# Binder edits against sarcosine oxidase subunit gamma

The target was sarcosine oxidase subunit gamma from Cellvibrionales.

Target sequence: MSKLDAQTVILESPLHYFSKISSHPTSSSQLFNGDLEFGVVAKEMSLGCQLNLRGDTSDERFVTGVKTVLGVALATAPGTYQYNSDTAVYWLGPNEWLITSAKEAAELEALLRSKLEGHIAIVDVSGGQTLVNLRGHGVRTLLKKASVYDFYSWTDAVPGTGRCAQTTFAKATAIIANRTDGSFDIIIRRSFSDYIAQWLLDAAQEYGCRIESC

Starting minibinder: QPITLFIPPGASREQARKNVRKFAKQFLKRRAAKGGDDDDDDDDSFVRKALHYLIKKYFLNDN

Nothing was measured in a laboratory: the structures were computed, and each outcome reflects a prediction of the interface.

## Helix 2 and the binder's strand

With K49L, L51W and L54F in helix 2 of the binder, predicted binding was far weaker. In the parent, K49 hydrogen-bonded to target S193 and lay against D194, while L51 and L54 touched target F18 and L201. The variant had no reliable placement. Leucine cannot make that side-chain hydrogen bond, and the two aromatic rings may have been too bulky.

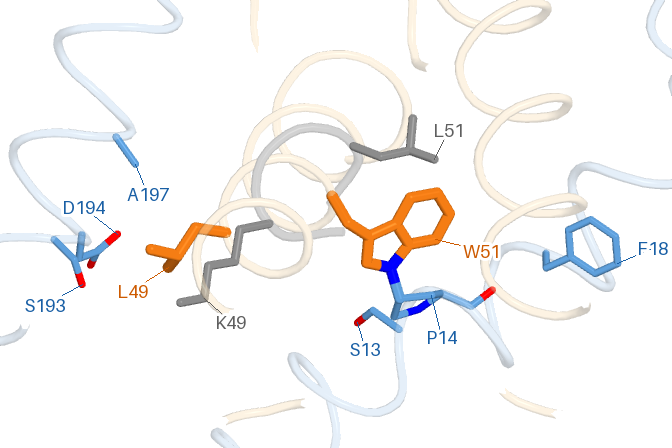
K49L and L51W near target F18, S193 and D194, with old side chains gray, new ones orange and target residues blue. Dashes in these pictures mark polar contacts in a single prediction; only those that persist from model to model count as bonds in the text.

The strand edits T4I, L5T and F6M left the ranking about the same. I4 added target E212 to an existing R210 contact, and M6 reached R210 while still touching target F32 and F38. T5 kept the backbone hydrogen bond to target I211, a bond that does not require a leucine side chain. The parent was retained.

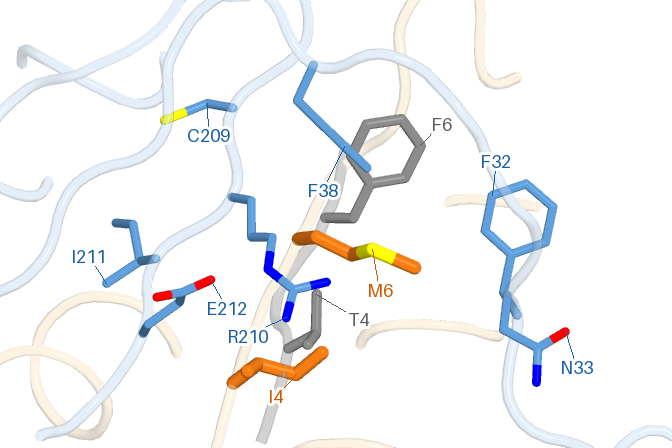
F6M and T4I beside target F32, F38, R210 and E212.

A variant with P8T, F46L and H52E was predicted to bind about as well as the parent, which stayed. In helix 2, L46 kept the backbone bond to target E44 and the contacts with V132, A197 and I211, losing only L200, so a smaller hydrophobic residue appeared adequate. E52 touched target L15 as well as P14. The loop residue T8 lost a marginal contact with target Q205.

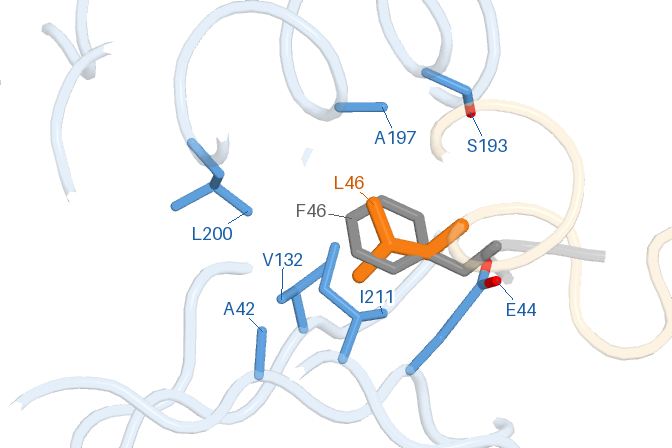
F46L among target E44, V132, A197, L200 and I211.

## The helices and their flanking residues

K25L, K57F and Y58N together ranked far worse, and the variant could not be placed with confidence. K25 in helix 1 and Y58 in helix 2 had only grazed the target, but K57 had formed a salt bridge with target D202. Removing that charge pair was a plausible cause, though it was not tested alone.

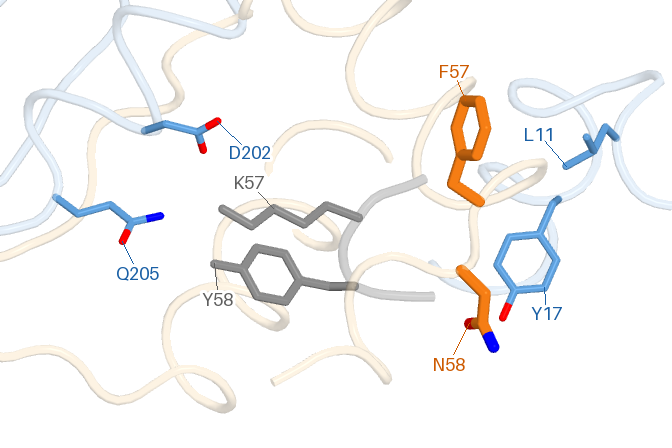
K57F and Y58N near target D202 and Q205, with the variant laid onto the parent's pose.

Predicted binding was weaker with P9Q, L28S and I55F. The loop residue P9 had rested on target Y207 and G208, L28 on target F18 and S19, and I55 on target F18 and I21. No dependable pose emerged, but a small polar serine and a larger ring could each have disturbed the packing around F18.

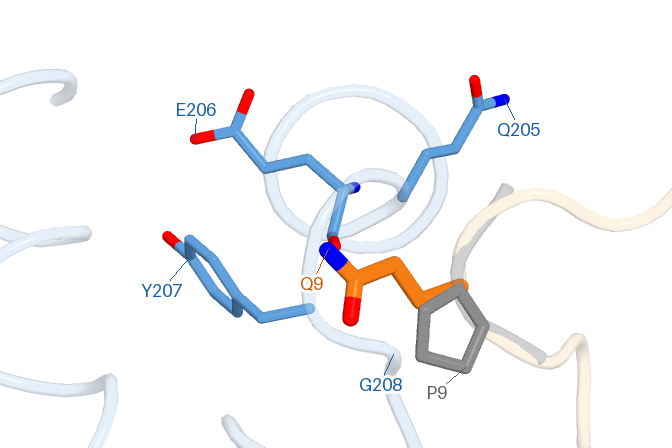
P9Q near target Y207 and G208, overlaid on the parent's pose.

The combination of I7M, A50P and L60N ranked far worse, with an uncertain binding position. I7 had brushed target G208 and C209, A50 had sat against target I211, and L60 against target Y17. Proline lacks the backbone NH that a helix needs, so A50P may have distorted helix 2.

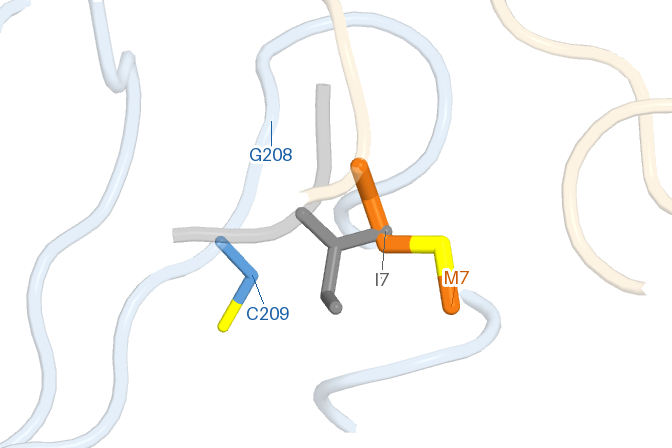
I7M beside target G208 and C209.

The variant carrying L5W, I7T and F59I was predicted to bind worse and had no trustworthy pose. L5 had paired with target I211 through its backbone, I7 had made only light contact, and F59 had touched target I21. Since threonine was tolerated at position 5, the bulk of tryptophan was one possible problem.

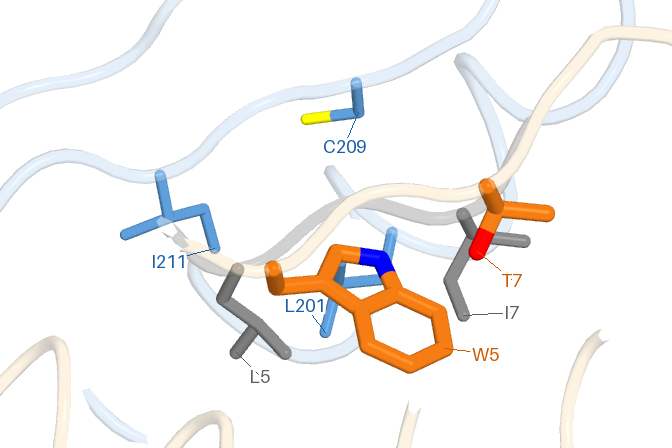
L5W and I7T near target L201, C209 and I211, overlaid on the parent's pose.

A24M, K25L and F46H made predicted binding far weaker, leaving the placement unresolved. A24 in helix 1 had fitted against target F18 and I21, where methionine might not find room, while K25 was peripheral. Histidine is more polar than the phenylalanine or leucine accepted at position 46, and probably suited the hydrophobic pocket around target V132 and I211 less well.

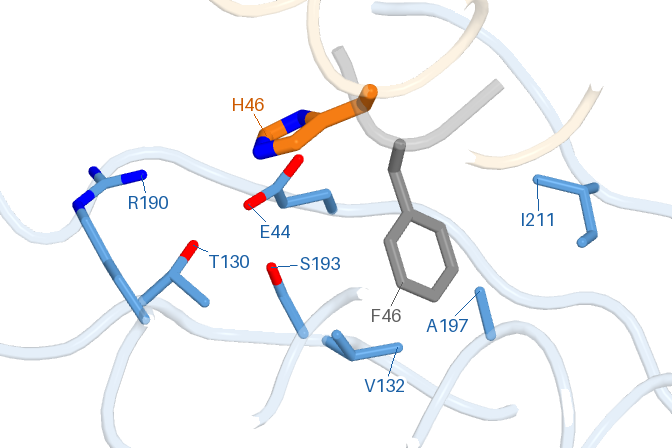
F46H near target E44, V132, A197 and I211, overlaid on the parent's pose.

I3V, Q26K and L51I ranked worse, without a reliable pose. I3 had bonded to target S213 through its backbone, Q26 had no lasting target contact, and L51 had touched target F18. The contacts did not explain the loss from such mild edits.

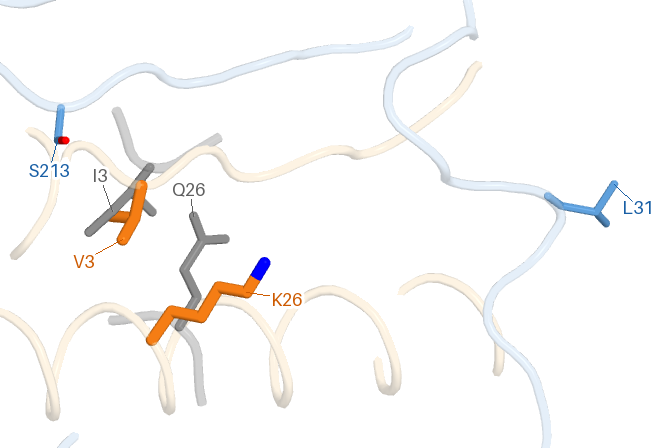
I3V and Q26K with target L31 and S213.

With L5F, G10A and F46N, the binder was predicted to bind far worse and could not be positioned confidently. L5F put a ring at the strand position paired with target I211, and G10A altered a loop that only skimmed target Q205. F46N again brought a polar side chain to the hydrophobic pocket, consistent with a need for a nonpolar residue there.

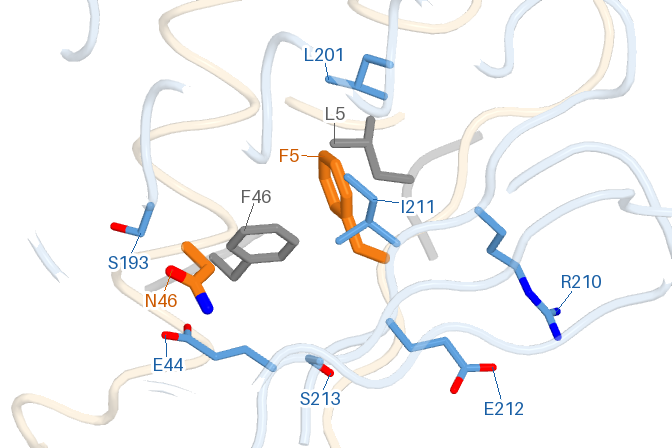
F46N and L5F near target E44, L201 and I211, overlaid on the parent's pose.

I7N, K25N and I55M also ranked far worse, with no dependable placement. I7 and K25 had touched the target only lightly, whereas I55 had lain against target F18 and I21. A polar residue in the strand or a reshaped side chain at position 55 could have been responsible.

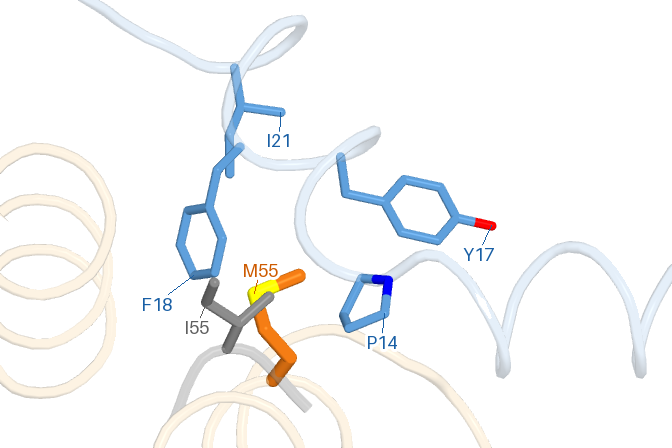
I55M beside target P14, Y17, F18 and I21.

## The strand and the outer contacts

Predicted binding was far stronger with F6D, R30Q and S45V, and this variant became the parent. D6 gave up the contact with target F32, kept F38 and formed a salt bridge with target R210. Q30 in helix 1 lost the arginine's hydrogen bond to target S213, and V45 in helix 2 only grazed target E44 and S193. The new charge pair was a likely contributor, since neutral methionine had reached R210 in a variant that showed no gain. However, the pose shifted and no edit was isolated.

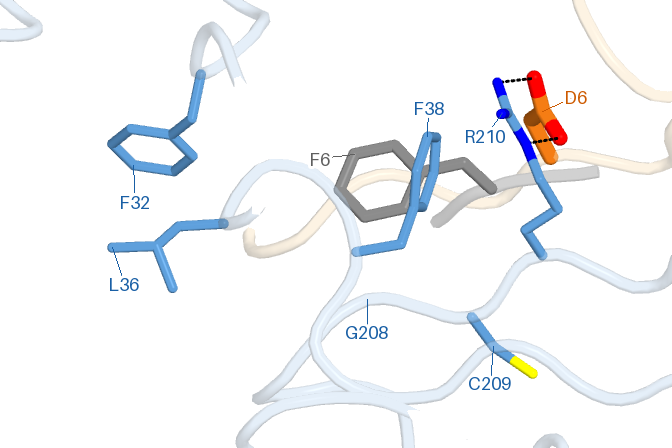
F6D beside target F32, F38 and R210.

P9A, K34R and K49H ranked better and were carried forward. In a shifted pose, A9 kept target Y207 but lost G208, and R34 in helix 1 had no steady contact, like the lysine before it. K49 had by then touched only target D194, whereas H49 lay against both S193 and D194. A polar ring may suit that polar surface.

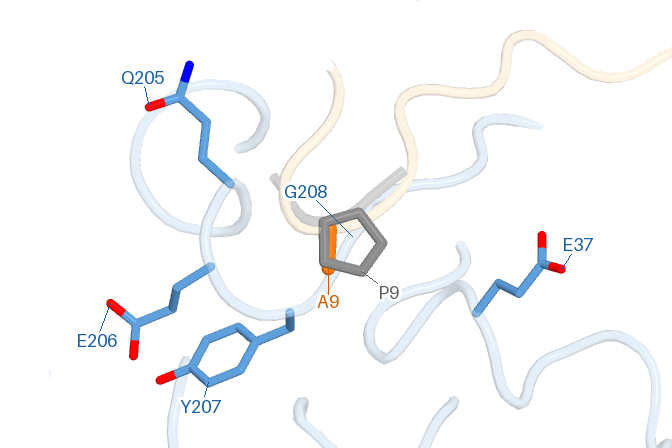
P9A near target Y207 and G208, with the old binder laid onto the new pose.

Q1G, K22A and K25R left predicted binding essentially unchanged, so the parent stayed. None of the replaced residues had held a steady target contact. Although the pose moved, G1 merely brushed target S213, R25 brushed target S23, H24 and T26, and A22 remained unengaged.

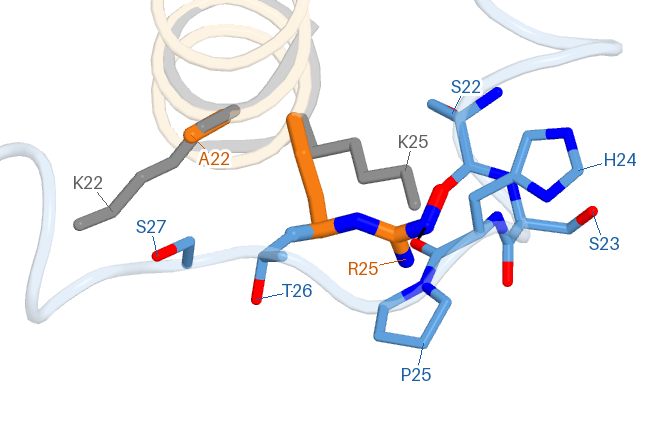
K25R and K22A near target S23, H24 and T26, with the old binder laid onto the new pose.

## Helix 2 and the loop before it

L51N, L54Q and F59Y were together predicted to bind far worse, with no reliable pose. Of the three parent residues, only L54 had a steady target contact, with L201. All three edits made helix 2 more polar, which may have harmed that hydrophobic contact or the binder's own packing.

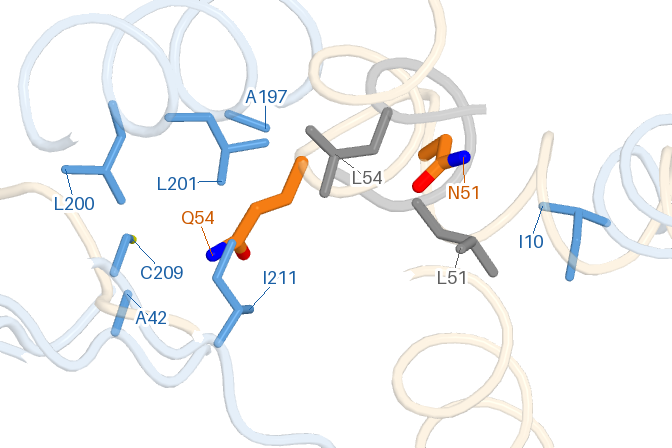
L54Q and L51N near target L200, L201 and I211, overlaid on the parent's pose.

L28E, D42S and D43A ranked about level with the parent and were not kept. None of these positions had been steadily touching the target. The pose shifted, but E28 stayed unengaged, while in the acidic loop S42 only skimmed target R190 and A43 skimmed target E44 and C214.

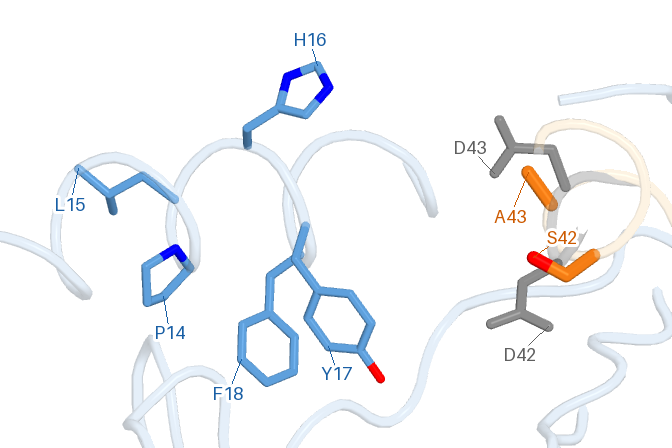
D43A and D42S with target P14, L15, H16, Y17 and F18.

With I7L, D42P and D44F, predicted binding was stronger, and the edits were kept. L7 preserved the parent's backbone bond to target C209, and P42 lightly touched target E44 and T130. At binder position 44, aspartate had bonded to the backbone of target C214; phenylalanine instead lay against target S213 and bonded through its backbone to target E44. The pose moved, and binder D43 gained a hydrogen bond to target S46. Removing two negative charges near target E44 may have helped, but the previous variant also removed two from this loop without benefit, so the new loop geometry may have mattered more.

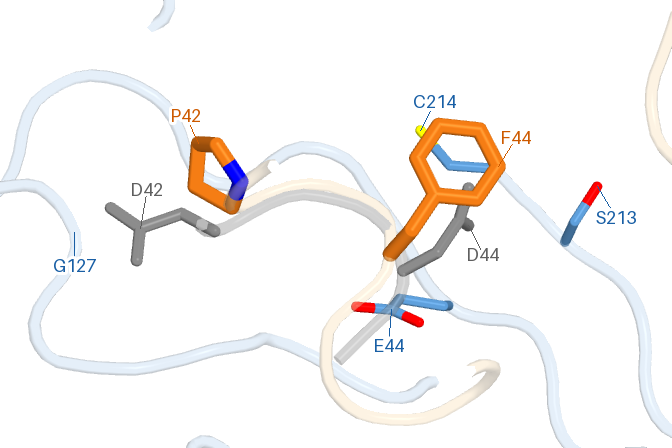
D44F and D42P near target E44, S213 and C214, with the old binder laid onto the new pose.

## What the predictions favor

The best design carried F6D, I7L, P9A, R30Q, K34R, D42P, D44F, S45V and K49H. It ranked far better than the start and had a confidently predicted interface.

Final sequence: QPITLDLPAGASREQARKNVRKFAKQFLKQRAARGGDDDDDPDFVFVRHALHYLIKKYFLNDN

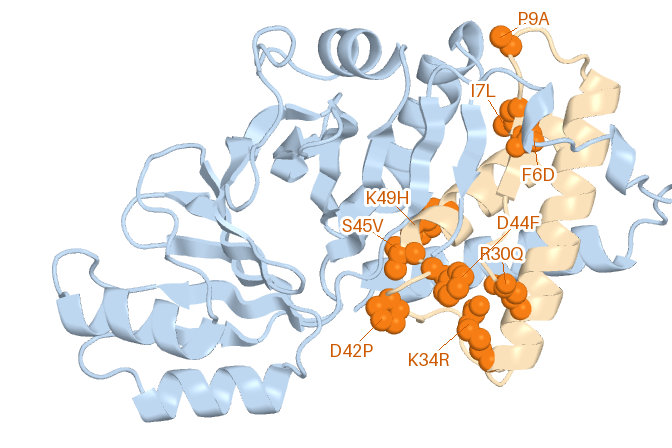
The final complex, with the target pale blue, the binder pale orange and side chains that differ from the start as orange spheres.

The predictions favor a binder whose backbone at positions 3, 5 and 7 pairs with target S213, I211 and C209, with aspartate at position 6 facing target R210. The backbone of binder residues 44 to 47 should bond to target E44.

Position 46 appears to need a hydrophobic side chain, phenylalanine or leucine, against target V132, A197 and I211. Binder L54 covers target L201, while A24, F27, L28, L51, I55 and F59 meet the nonpolar patch at target L15 and F18. Polar groups suit the neighboring surface: binder H49 bonds to target S193, and binder Y53 and K57 engage target D202.

Because edits came in groups, the cautions are inferences. The predictions argue against polar residues at 46 or 54, large rings at 5, proline at 50, loss of the positive charge at 57, and reshaping the hydrophobic side chains at 51 and 55.